Engineer: A phenylalanine on a short helix stands out at this site on the Tox-REase-5 domain-containing protein from Mycobacterium paragordonae.

The target sequence is: MPYQGQISGMERPPSGYLPEYVEINPQTGLPVDYDGHVLRGPREVFLEAKDGFRGLAFAPDNSYWLSRAEGAVGQATRQLDALPEGAVLEWHVSDPYGAAALRELFDSNGLYDVTVIYTPKL

The starting minibinder, 94 residues long, is: GEIDLENDPIVRAFRRISRILNREAKSGSFTGTSDNPINAFFIKLFAILADPDVSPEERIEAVLQFKEAAKKEGKLDKVEEALDELLEEVRKQQ

This is the structural model for those sequences.
């Protein structure tokens, strides 16, 4: 949770649960969650925070990491499908190997429109 | 910080070991679950080598412990070359 707050810029509320930014997929009507949303000039930027993922780089054939990879592809796919026209989807990853592994994974699954960024923990 | 996974020697060695372990599990030579001592040591080895606060001496010891576990399971010959390459790369970090 602390890294999610770092990326979104949101304070931890008294409940301890960070808010999520939700968009509705216009084709399915289903909600899709993002960790954050900011404006950079006229461009909307939707943010996802992932703490770690180093194991995907080192042991991609491990059953745990295969499961985590499947989940990440599914999440990014749903996020891209719901993304407003002209907006950008950024995945901020706290581990440089994790960022490289997610870039590799998304490229191999045709998810070229996800921007994967290594963002060190503060 | 751009990481080139294909040319990182530690990543290459880990991926080679992981592929060997998966092959042995599929052949029925041992289970590929966390209950298997070799797989449990592989997960531990990864965690130790990934932790920047672990000393080079502790990293070397973790590789040697994994090598001994592979020997006890009769699988050392399958992974020895990759483990020796990994050990060489970890020793360069001293």
């Amino acid at each position: 949770m602390p890294y999610q707050g770092q990326i979104s810029g949101m304070e931890r509320p008294p409940s301890g649960y960070l808010p999520e930014y939700v968009e509705i997929n216009p084709q399915t009507g289903l909600p899709v969650d993002y960790d954050g949303h900011v404006l950079r000039g006229p461009r909307e930027v939707f943010l996802e925070a992932k703490d770690g993922f180093r194991g995907l780089a080192f042991a991609p054939d491990n059953s745990y990491w295969l499961s985590r990879a499947e989940g990440a592809v599914g999440q990014a796919t749903r996020q891209l499908d719901a993304l407003p026209e002209g907006a950008v989807l950024e995945w901020h990853v706290s581990d440089p190997y994790g960022a490289a592994a997610l870039r590799e994974l998304f490229d191999s699954n045709g998810l070229y429109d996800v921007t994967v960024i290594y963002t060190p923990k503060l | 910080g751009e990481i080139d996974l294909e040319n990182d020697p530690i990543v290459r060695a880990f991926r080679r070991i992981s592929r060997i372990l998966n092959r042995e599990a599929k052949s029925g030579s041992f289970t590929g679950t966390s209950d298997n001592p070799i797989n449990a040591f592989f997960i531990k080895l990864f965690a130790i080598l990934a932790d920047p606060d672990v000393s080079p001496e502790e990293r070397i010891e973790a590789v040697l412990q994994f090598k001994e576990a592979a020997k006890k399971e009769g699988k050392l010959d399958k992974v020895e070359e990759a483990l020796d390459e990994l050990l060489e790369e970890v020793r360069k970090q001293q």

How do they meet?

Analyst: All the structures and outcomes here are computed, and none has been measured. That phenylalanine is target F58, contacted by binder V11 and F14 from helix 1 and F46 from helix 2. Binder I3 and L5 lie against the target helix around A100, while binder R15 forms a salt bridge with target E104.

Engineer: What happens to binding when the binder carries Q65->E/K67->R?

Analyst: Predicted binding stays about level. Both positions are in binder helix 3, and neither holds a steady contact with the target before or after, which may be why the added negative charge matters little. The starting design stays.

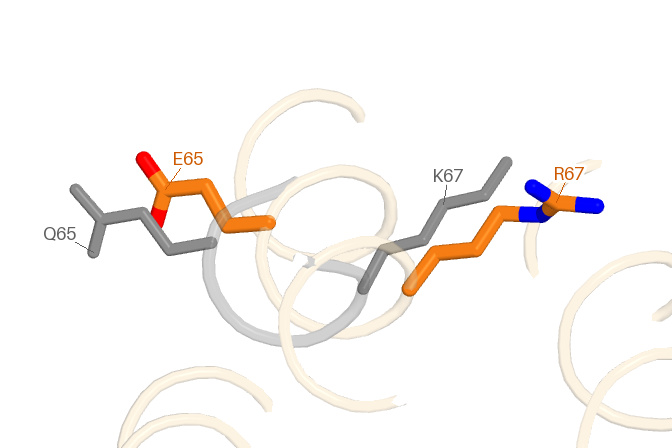
Binder edits Q65->E/K67->R, with old side chains gray and new ones orange; target residues, blue in close-ups, are too distant to appear here. Dashes in these pictures mark polar contacts in a single prediction; the text follows the consensus of the predictions, so the two can differ.

Engineer: Is the interaction likely to be reinforced by F14->M/S34->G?

Analyst: No, it is predicted to remain much as it is. Methionine at binder position 14 rests against target F58 as phenylalanine does, so a long, flexible hydrophobic side chain seems an adequate substitute. Binder loop position 34 has no lasting contact either way. Neither edit is kept.

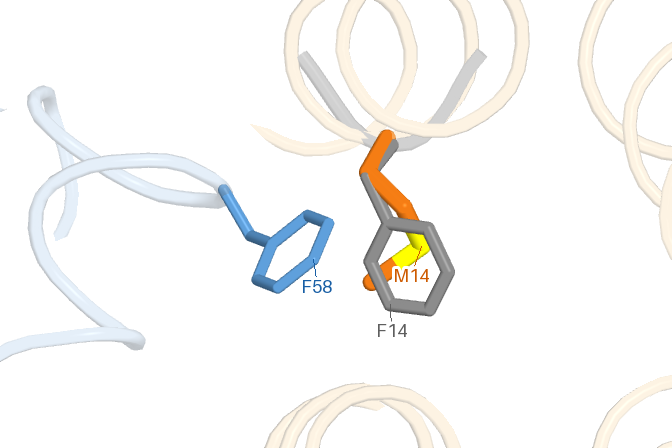
Binder edit F14->M beside target F58.

Engineer: Would F42->L/F46->Y hurt how this binder sticks?

Analyst: No, it is predicted to help, and both edits carry forward. Binder Y46 retains the ring contacts with target G55 and F58, reaches A59, and hydrogen bonds to W65. Binder position 42, also in helix 2, gives up a faint contact with target A59. Binder I10 and L49 now meet target F58, and L49 replaces A50 in bonding through the backbone to target R54. The new hydroxyl is a plausible cause, though this step doesn't separate the edits.

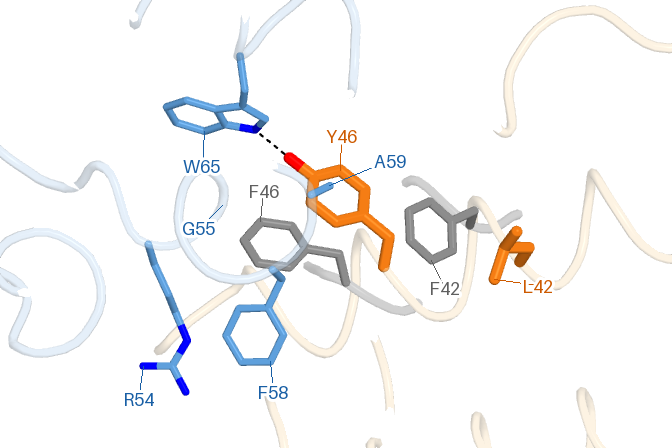
Binder edits F42->L/F46->Y with target R54, G55, F58, A59 and W65.

Engineer: How does I3->T/A50->I alter the interaction?

Analyst: The predicted interaction is greatly diminished, so both edits are dropped. Beforehand, binder I3 lies against target P96, Y97 and A100, and binder A50 grazes target R54 and G55. The variant can't be placed reliably, so its contacts are unknown. Threonine may offer too little hydrophobic surface, or isoleucine may crowd a close approach.

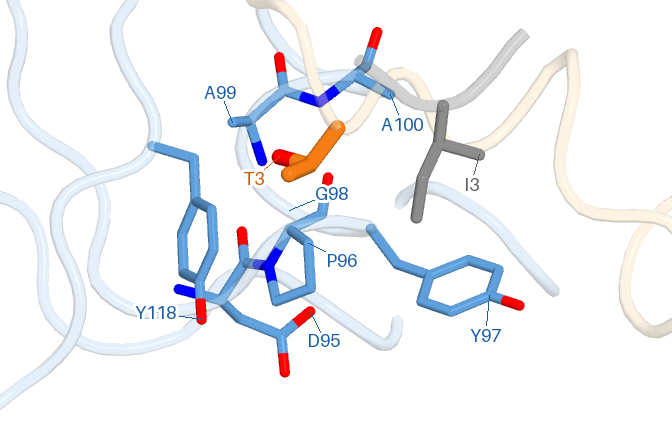
Binder edit I3->T, laid onto the earlier pose, near target P96, Y97 and A100.

Engineer: What does G1->A do to binding?

Analyst: Binding is expected to stay about level. The binder's first residue only brushes target Y118, and alanine makes no steady contact, suggesting that this tip contributes little. Glycine stays.

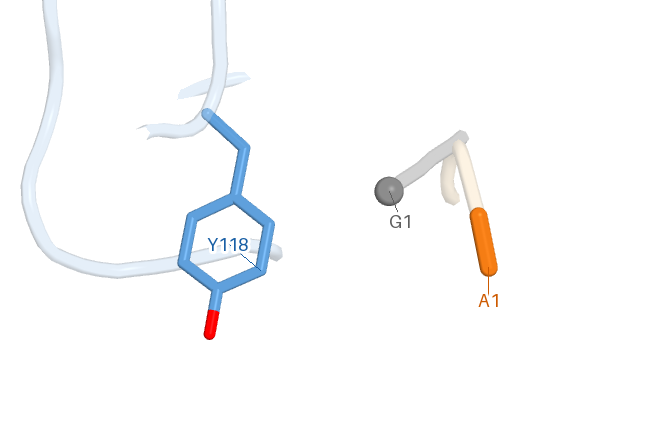
Binder edit G1->A with target Y118.

Engineer: Is A50->G likely to reinforce the interaction?

Analyst: Yes, the predicted gain is large, and this becomes the best design so far. Where alanine only skims target R54 and G55, binder G50 makes a backbone hydrogen bond to R54, as does binder A47. Binder S18 gains contact with target A59, although binder D8 lets go of target Y97 and binder I10 eases off target F58. Removing the methyl group probably lets helix 2 settle closer to the arginine.

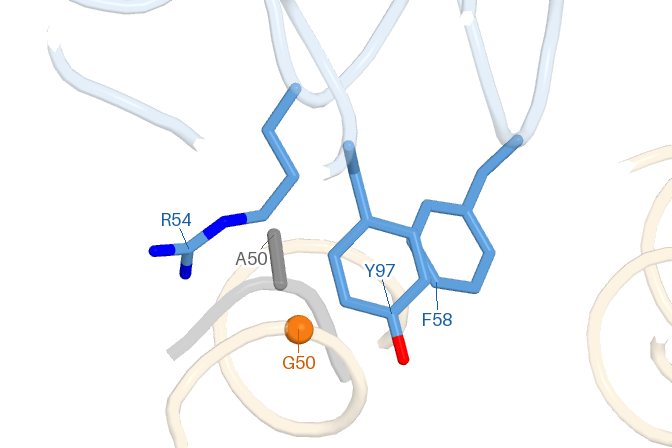
Binder edit A50->G, with the old binder laid onto the new pose, near target R54, F58 and Y97.

Engineer: Would N22->V hurt binding?

Analyst: No, it is expected to help, and valine is kept. This helix 1 position lies against target D61 before and after, so the contacts don't explain the gain. Valine may simply offer a more rigid packing surface.

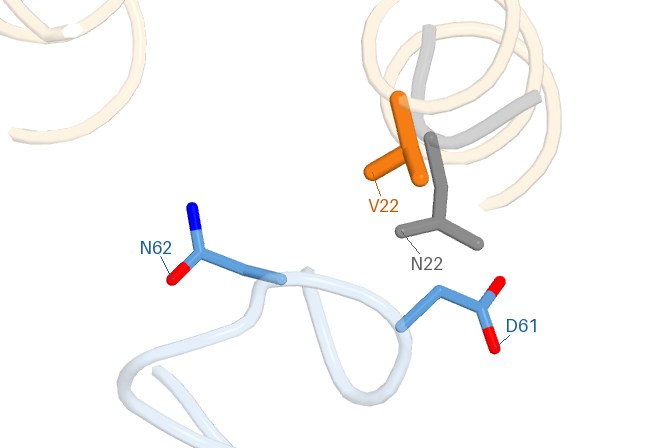
Binder edit N22->V beside target D61 and N62.

Engineer: Tell me how I10->R/A47->I changes the interaction.

Analyst: It is sharply diminished in the prediction, and neither edit stays. Binder position 10 exchanges a glancing contact with target F58 for a hydrogen bond to Y97, while binder position 47 keeps its backbone bond to target R54. Those contacts leave the loss unexplained, but they show that an added hydrogen bond doesn't guarantee a better design.

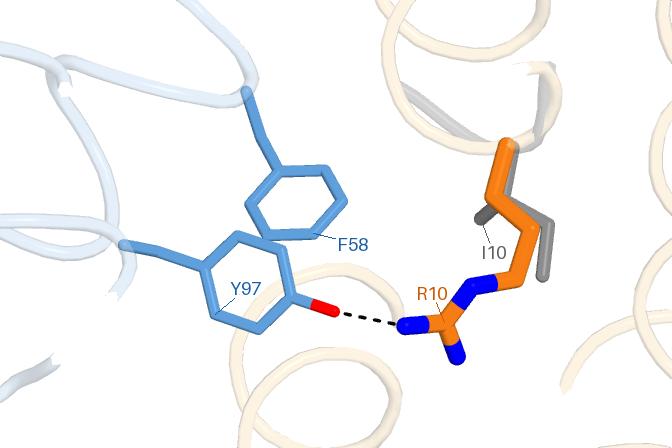
Binder edit I10->R with target F58 and Y97.

Engineer: What happens to binding with F14->L/V22->L?

Analyst: Predicted binding deteriorates badly, so the pair is set aside. The leucines still meet target F58 and D61, respectively. Elsewhere, binder Y46 loses target G55 and its hydrogen bond to W65, picking up A59 and a backbone bond to R54. A hydrogen bond from binder N39 to target N62 also goes. Reshaping the face of helix 1 seems to disturb how helix 2 sits.

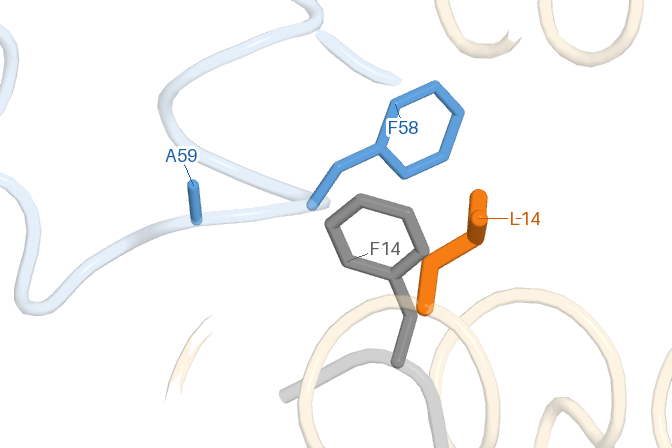
Binder edit F14->L with target F58 and A59.

Engineer: Is the interaction likely to be strengthened by R15->A?

Analyst: No, it is predicted to be severely undermined, and arginine stays. From helix 1, binder R15 hydrogen bonds to the backbone of target A57, lies along P60 and pairs with the charge of E104. The variant has no trustworthy bound arrangement. Alanine lacks the reach, charge and side-chain donors for that job, which probably accounts for the loss.

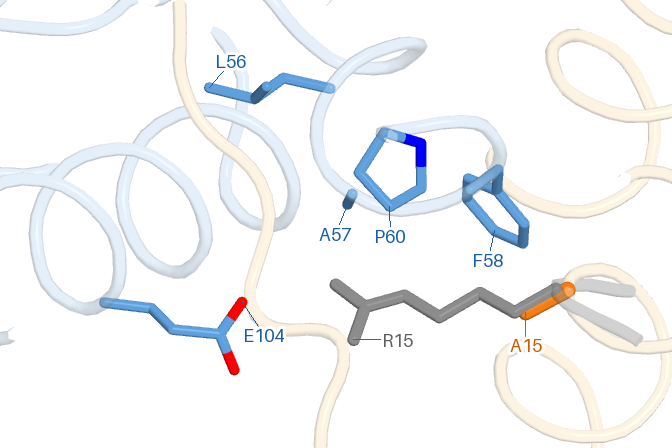
Binder edit R15->A, laid onto the earlier pose, near target A57, P60 and E104.

Engineer: Would L5->N/F14->V hurt the binder's hold?

Analyst: Yes, it's predicted to hurt a great deal, and both are discarded. Binder L5 normally covers target A57, A100 and A101, and binder F14 meets target F58. The variant's placement is too uncertain to give new contacts. Polar asparagine may suit the alanine patch poorly, and valine may be too short for the ring.

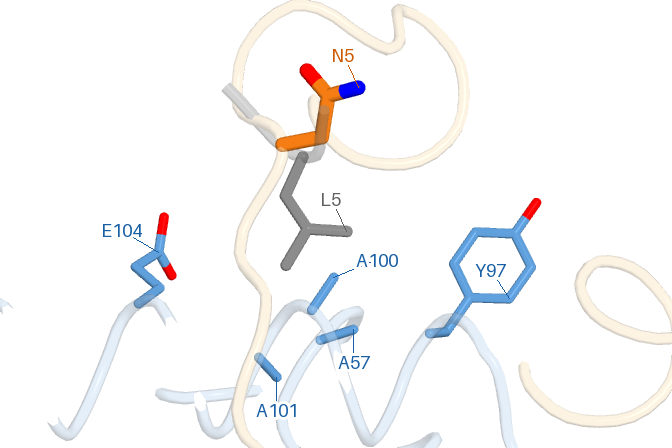
Binder edit L5->N, laid onto the earlier pose, near target A57, A100 and A101.

Engineer: How does N39->P/Y46->L alter the interaction?

Analyst: The modelled interaction is much diminished, so neither is kept. Binder P39 loses the hydrogen bond to target N62. Binder L46 touches target R54, G55 and F58 but cannot bond to W65 as tyrosine does. Binder R15 also loses its salt bridge, and binder V22 and L49 come away from target D61 and F58. Both edits remove a polar group from helix 2, so either could be responsible.

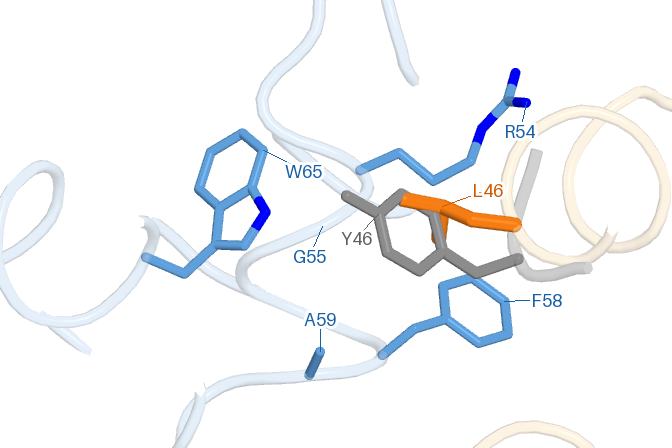
Binder edit Y46->L with target R54, G55, F58 and W65.

Engineer: What happens when the binder carries Y46->D?

Analyst: Predicted binding deteriorates steeply, and tyrosine stays. Aspartate still touches target F58 but loses G55 and the hydrogen bond to W65. It is probably too short to span them, and it puts a charge beside a hydrophobic ring.

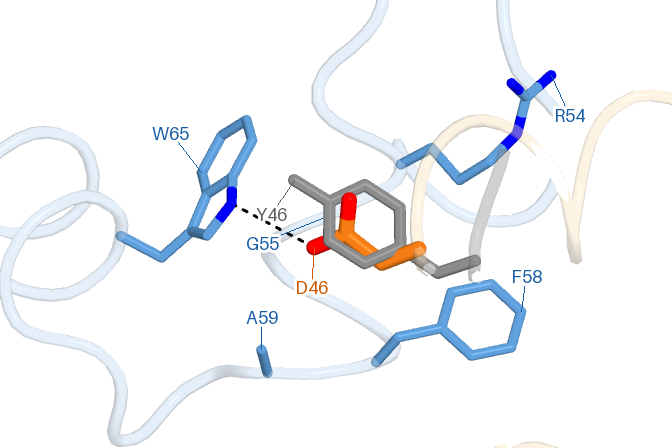
Binder edit Y46->D with target G55, F58 and W65.

Engineer: Is L5->F/Y46->D likely to reinforce the interaction?

Analyst: No, it is expected to undermine it heavily, and the pair is dropped. No dependable pose shows whether phenylalanine can replace binder L5 on the target's alanine patch. Y46->D is already very damaging alone, so this step says only that L5->F fails to rescue it.

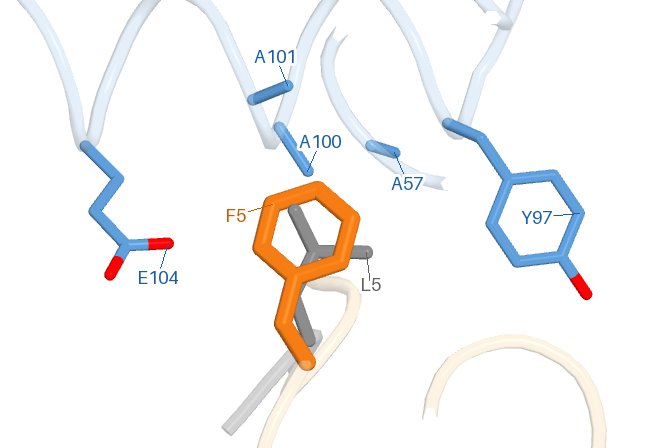
Binder edit L5->F near target A57, A100 and A101.

Engineer: Would I10->A/S18->N hurt binding?

Analyst: Yes, the predicted harm is large, so neither carries forward. Binder position 10 remains at the fringe of target F58. Binder S18 sits against target A59, whereas asparagine only grazes A59 and D61. Binder V22 loses target D61, though binder D8 regains its hydrogen bond to target Y97. The larger residue at 18 may fit poorly, but its effect isn't isolated.

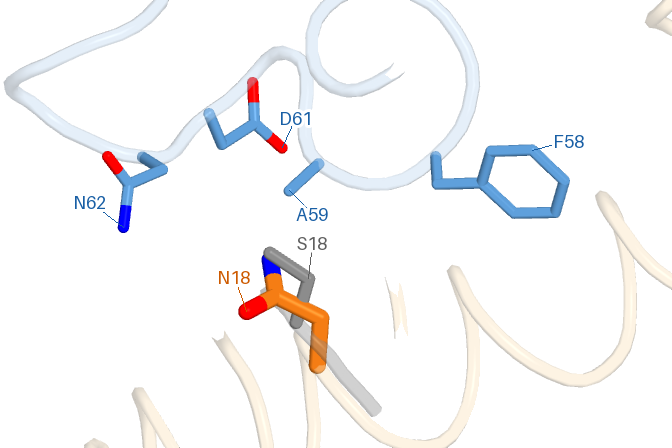
Binder edit S18->N with target F58, A59, D61 and N62.

Engineer: Tell me how S18->A/V22->P alters the interaction.

Analyst: The computed interaction is greatly diminished, and both are rejected. The two positions lose their contacts with target A59 and D61. The salt bridge to target E104 and the hydrogen bonds to N62 and W65 also disappear. New contacts, from binder S29, F30 and Y46 to target Y64, A59 and the G55 backbone respectively, apparently don't compensate. Proline lacks a backbone NH and may distort helix 1.

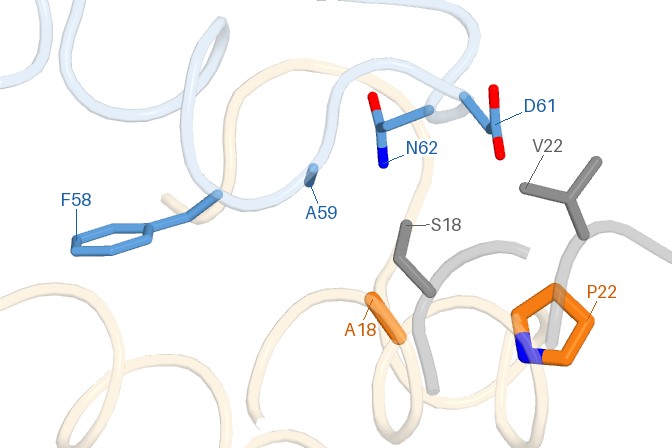
Binder edits S18->A/V22->P with target F58, A59, D61 and N62.

Engineer: What happens with F14->L alone?

Analyst: Predicted binding deteriorates, so phenylalanine stays. Leucine still meets target F58, but binder Y46 shifts toward target A59, losing G55 and its bond to W65, and binder N39 loses target N62. These same losses appear with F14->L/V22->L, suggesting that F14->L drives them and V22->L adds to that pair's larger drop. Since methionine is tolerated in an earlier design, the trouble may be leucine's branched shape more than the missing ring.

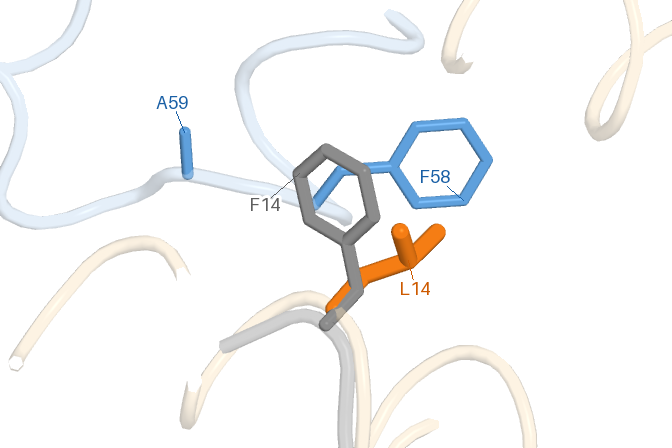
Binder edit F14->L beside target F58 and A59.

Engineer: Is the interaction likely to be reinforced by I43->F/A47->D?

Analyst: Yes, it is predicted to be reinforced, and both join the best design so far. Binder I43 has no steady partner, but phenylalanine reaches from helix 2 to target N62 and Y64. Binder Y46 also now nestles against target W65. Binder D47 keeps the backbone bond to target R54, and its charge may suit that arginine, though no salt bridge appears. Either edit could contribute.

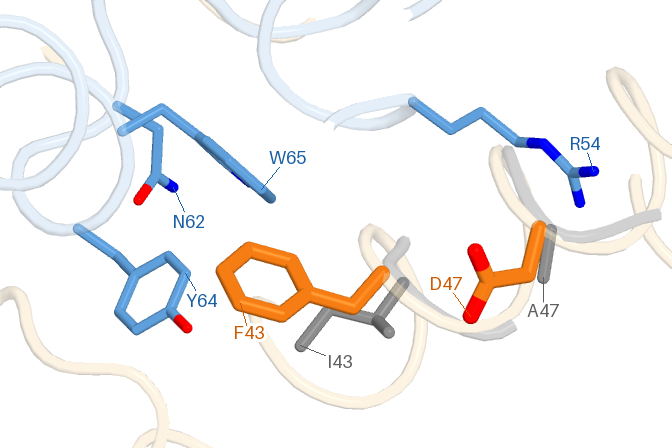
Binder edits I43->F/A47->D with target R54, N62, Y64 and W65.

Engineer: Would R19->Y/G50->L hurt how the binder sticks?

Analyst: Yes, it's predicted to hurt severely, and neither is kept. Binder position 19, in helix 1, touches target D61 either way. Binder L50 trades glycine's backbone bond for packing against target R54, F58 and Y97. Meanwhile binder D47 loses its bond to target R54, and binder Y46 parts from target W65. Bulk at 50 may wedge helix 2 away, consistent with both the gain from glycine and the loss in the isoleucine pair.

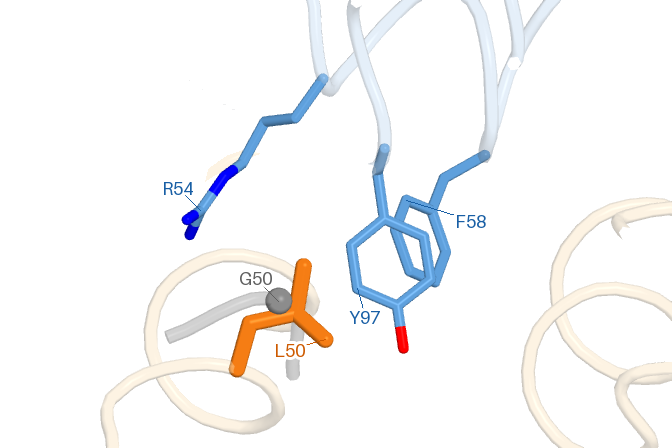
Binder edit G50->L with target R54, F58 and Y97.

Engineer: Which design comes out best overall?

Analyst: The one carrying N22->V/F42->L/I43->F/F46->Y/A47->D/A50->G. Its predicted binding is far better than the starting design's, and its interface is modelled with confidence.

Its sequence is: GEIDLENDPIVRAFRRISRILVREAKSGSFTGTSDNPINAFLFKLYDILGDPDVSPEERIEAVLQFKEAAKKEGKLDKVEEALDELLEEVRKQQ

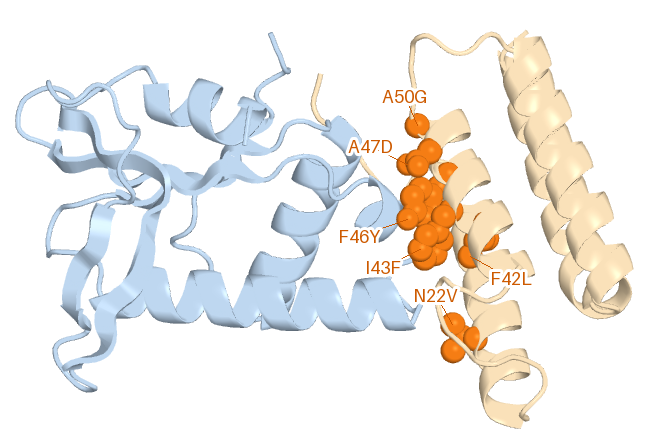
The final complex, with the target pale blue, the binder pale orange and side chains that differ from the start as orange spheres.

Engineer: What does this target want from a binder?

Analyst: The predictions favor a hydrophobic cradle around target F58, built from binder V11, F14, Y46 and L49. Tyrosine suits position 46, where it also hydrogen bonds to target W65. Phenylalanine suits 14, with methionine apparently tolerated. Binder R15 links the target's A57 backbone and E104, and glycine at 50 appears to let the binder's backbone approach target R54.

Around that core, they favor valine at binder position 22, against target D61. On the less certain evidence of paired edits, they also favor hydrophobic binder residues at 3 and 5, serine at 18, asparagine at 39 for target N62, and phenylalanine at 43 for target Y64 together with aspartate at 47.

They disfavor trimming binder R15 to alanine, leucine at 14 and aspartate at 46. Paired edits also warn against leucine at 46, bulk at 50 and proline at 22 or 39. Above all, avoid trading the hydrogen bond to target W65 or the salt bridge to target E104 for new contacts, since predicted binding falls in every step that loses either.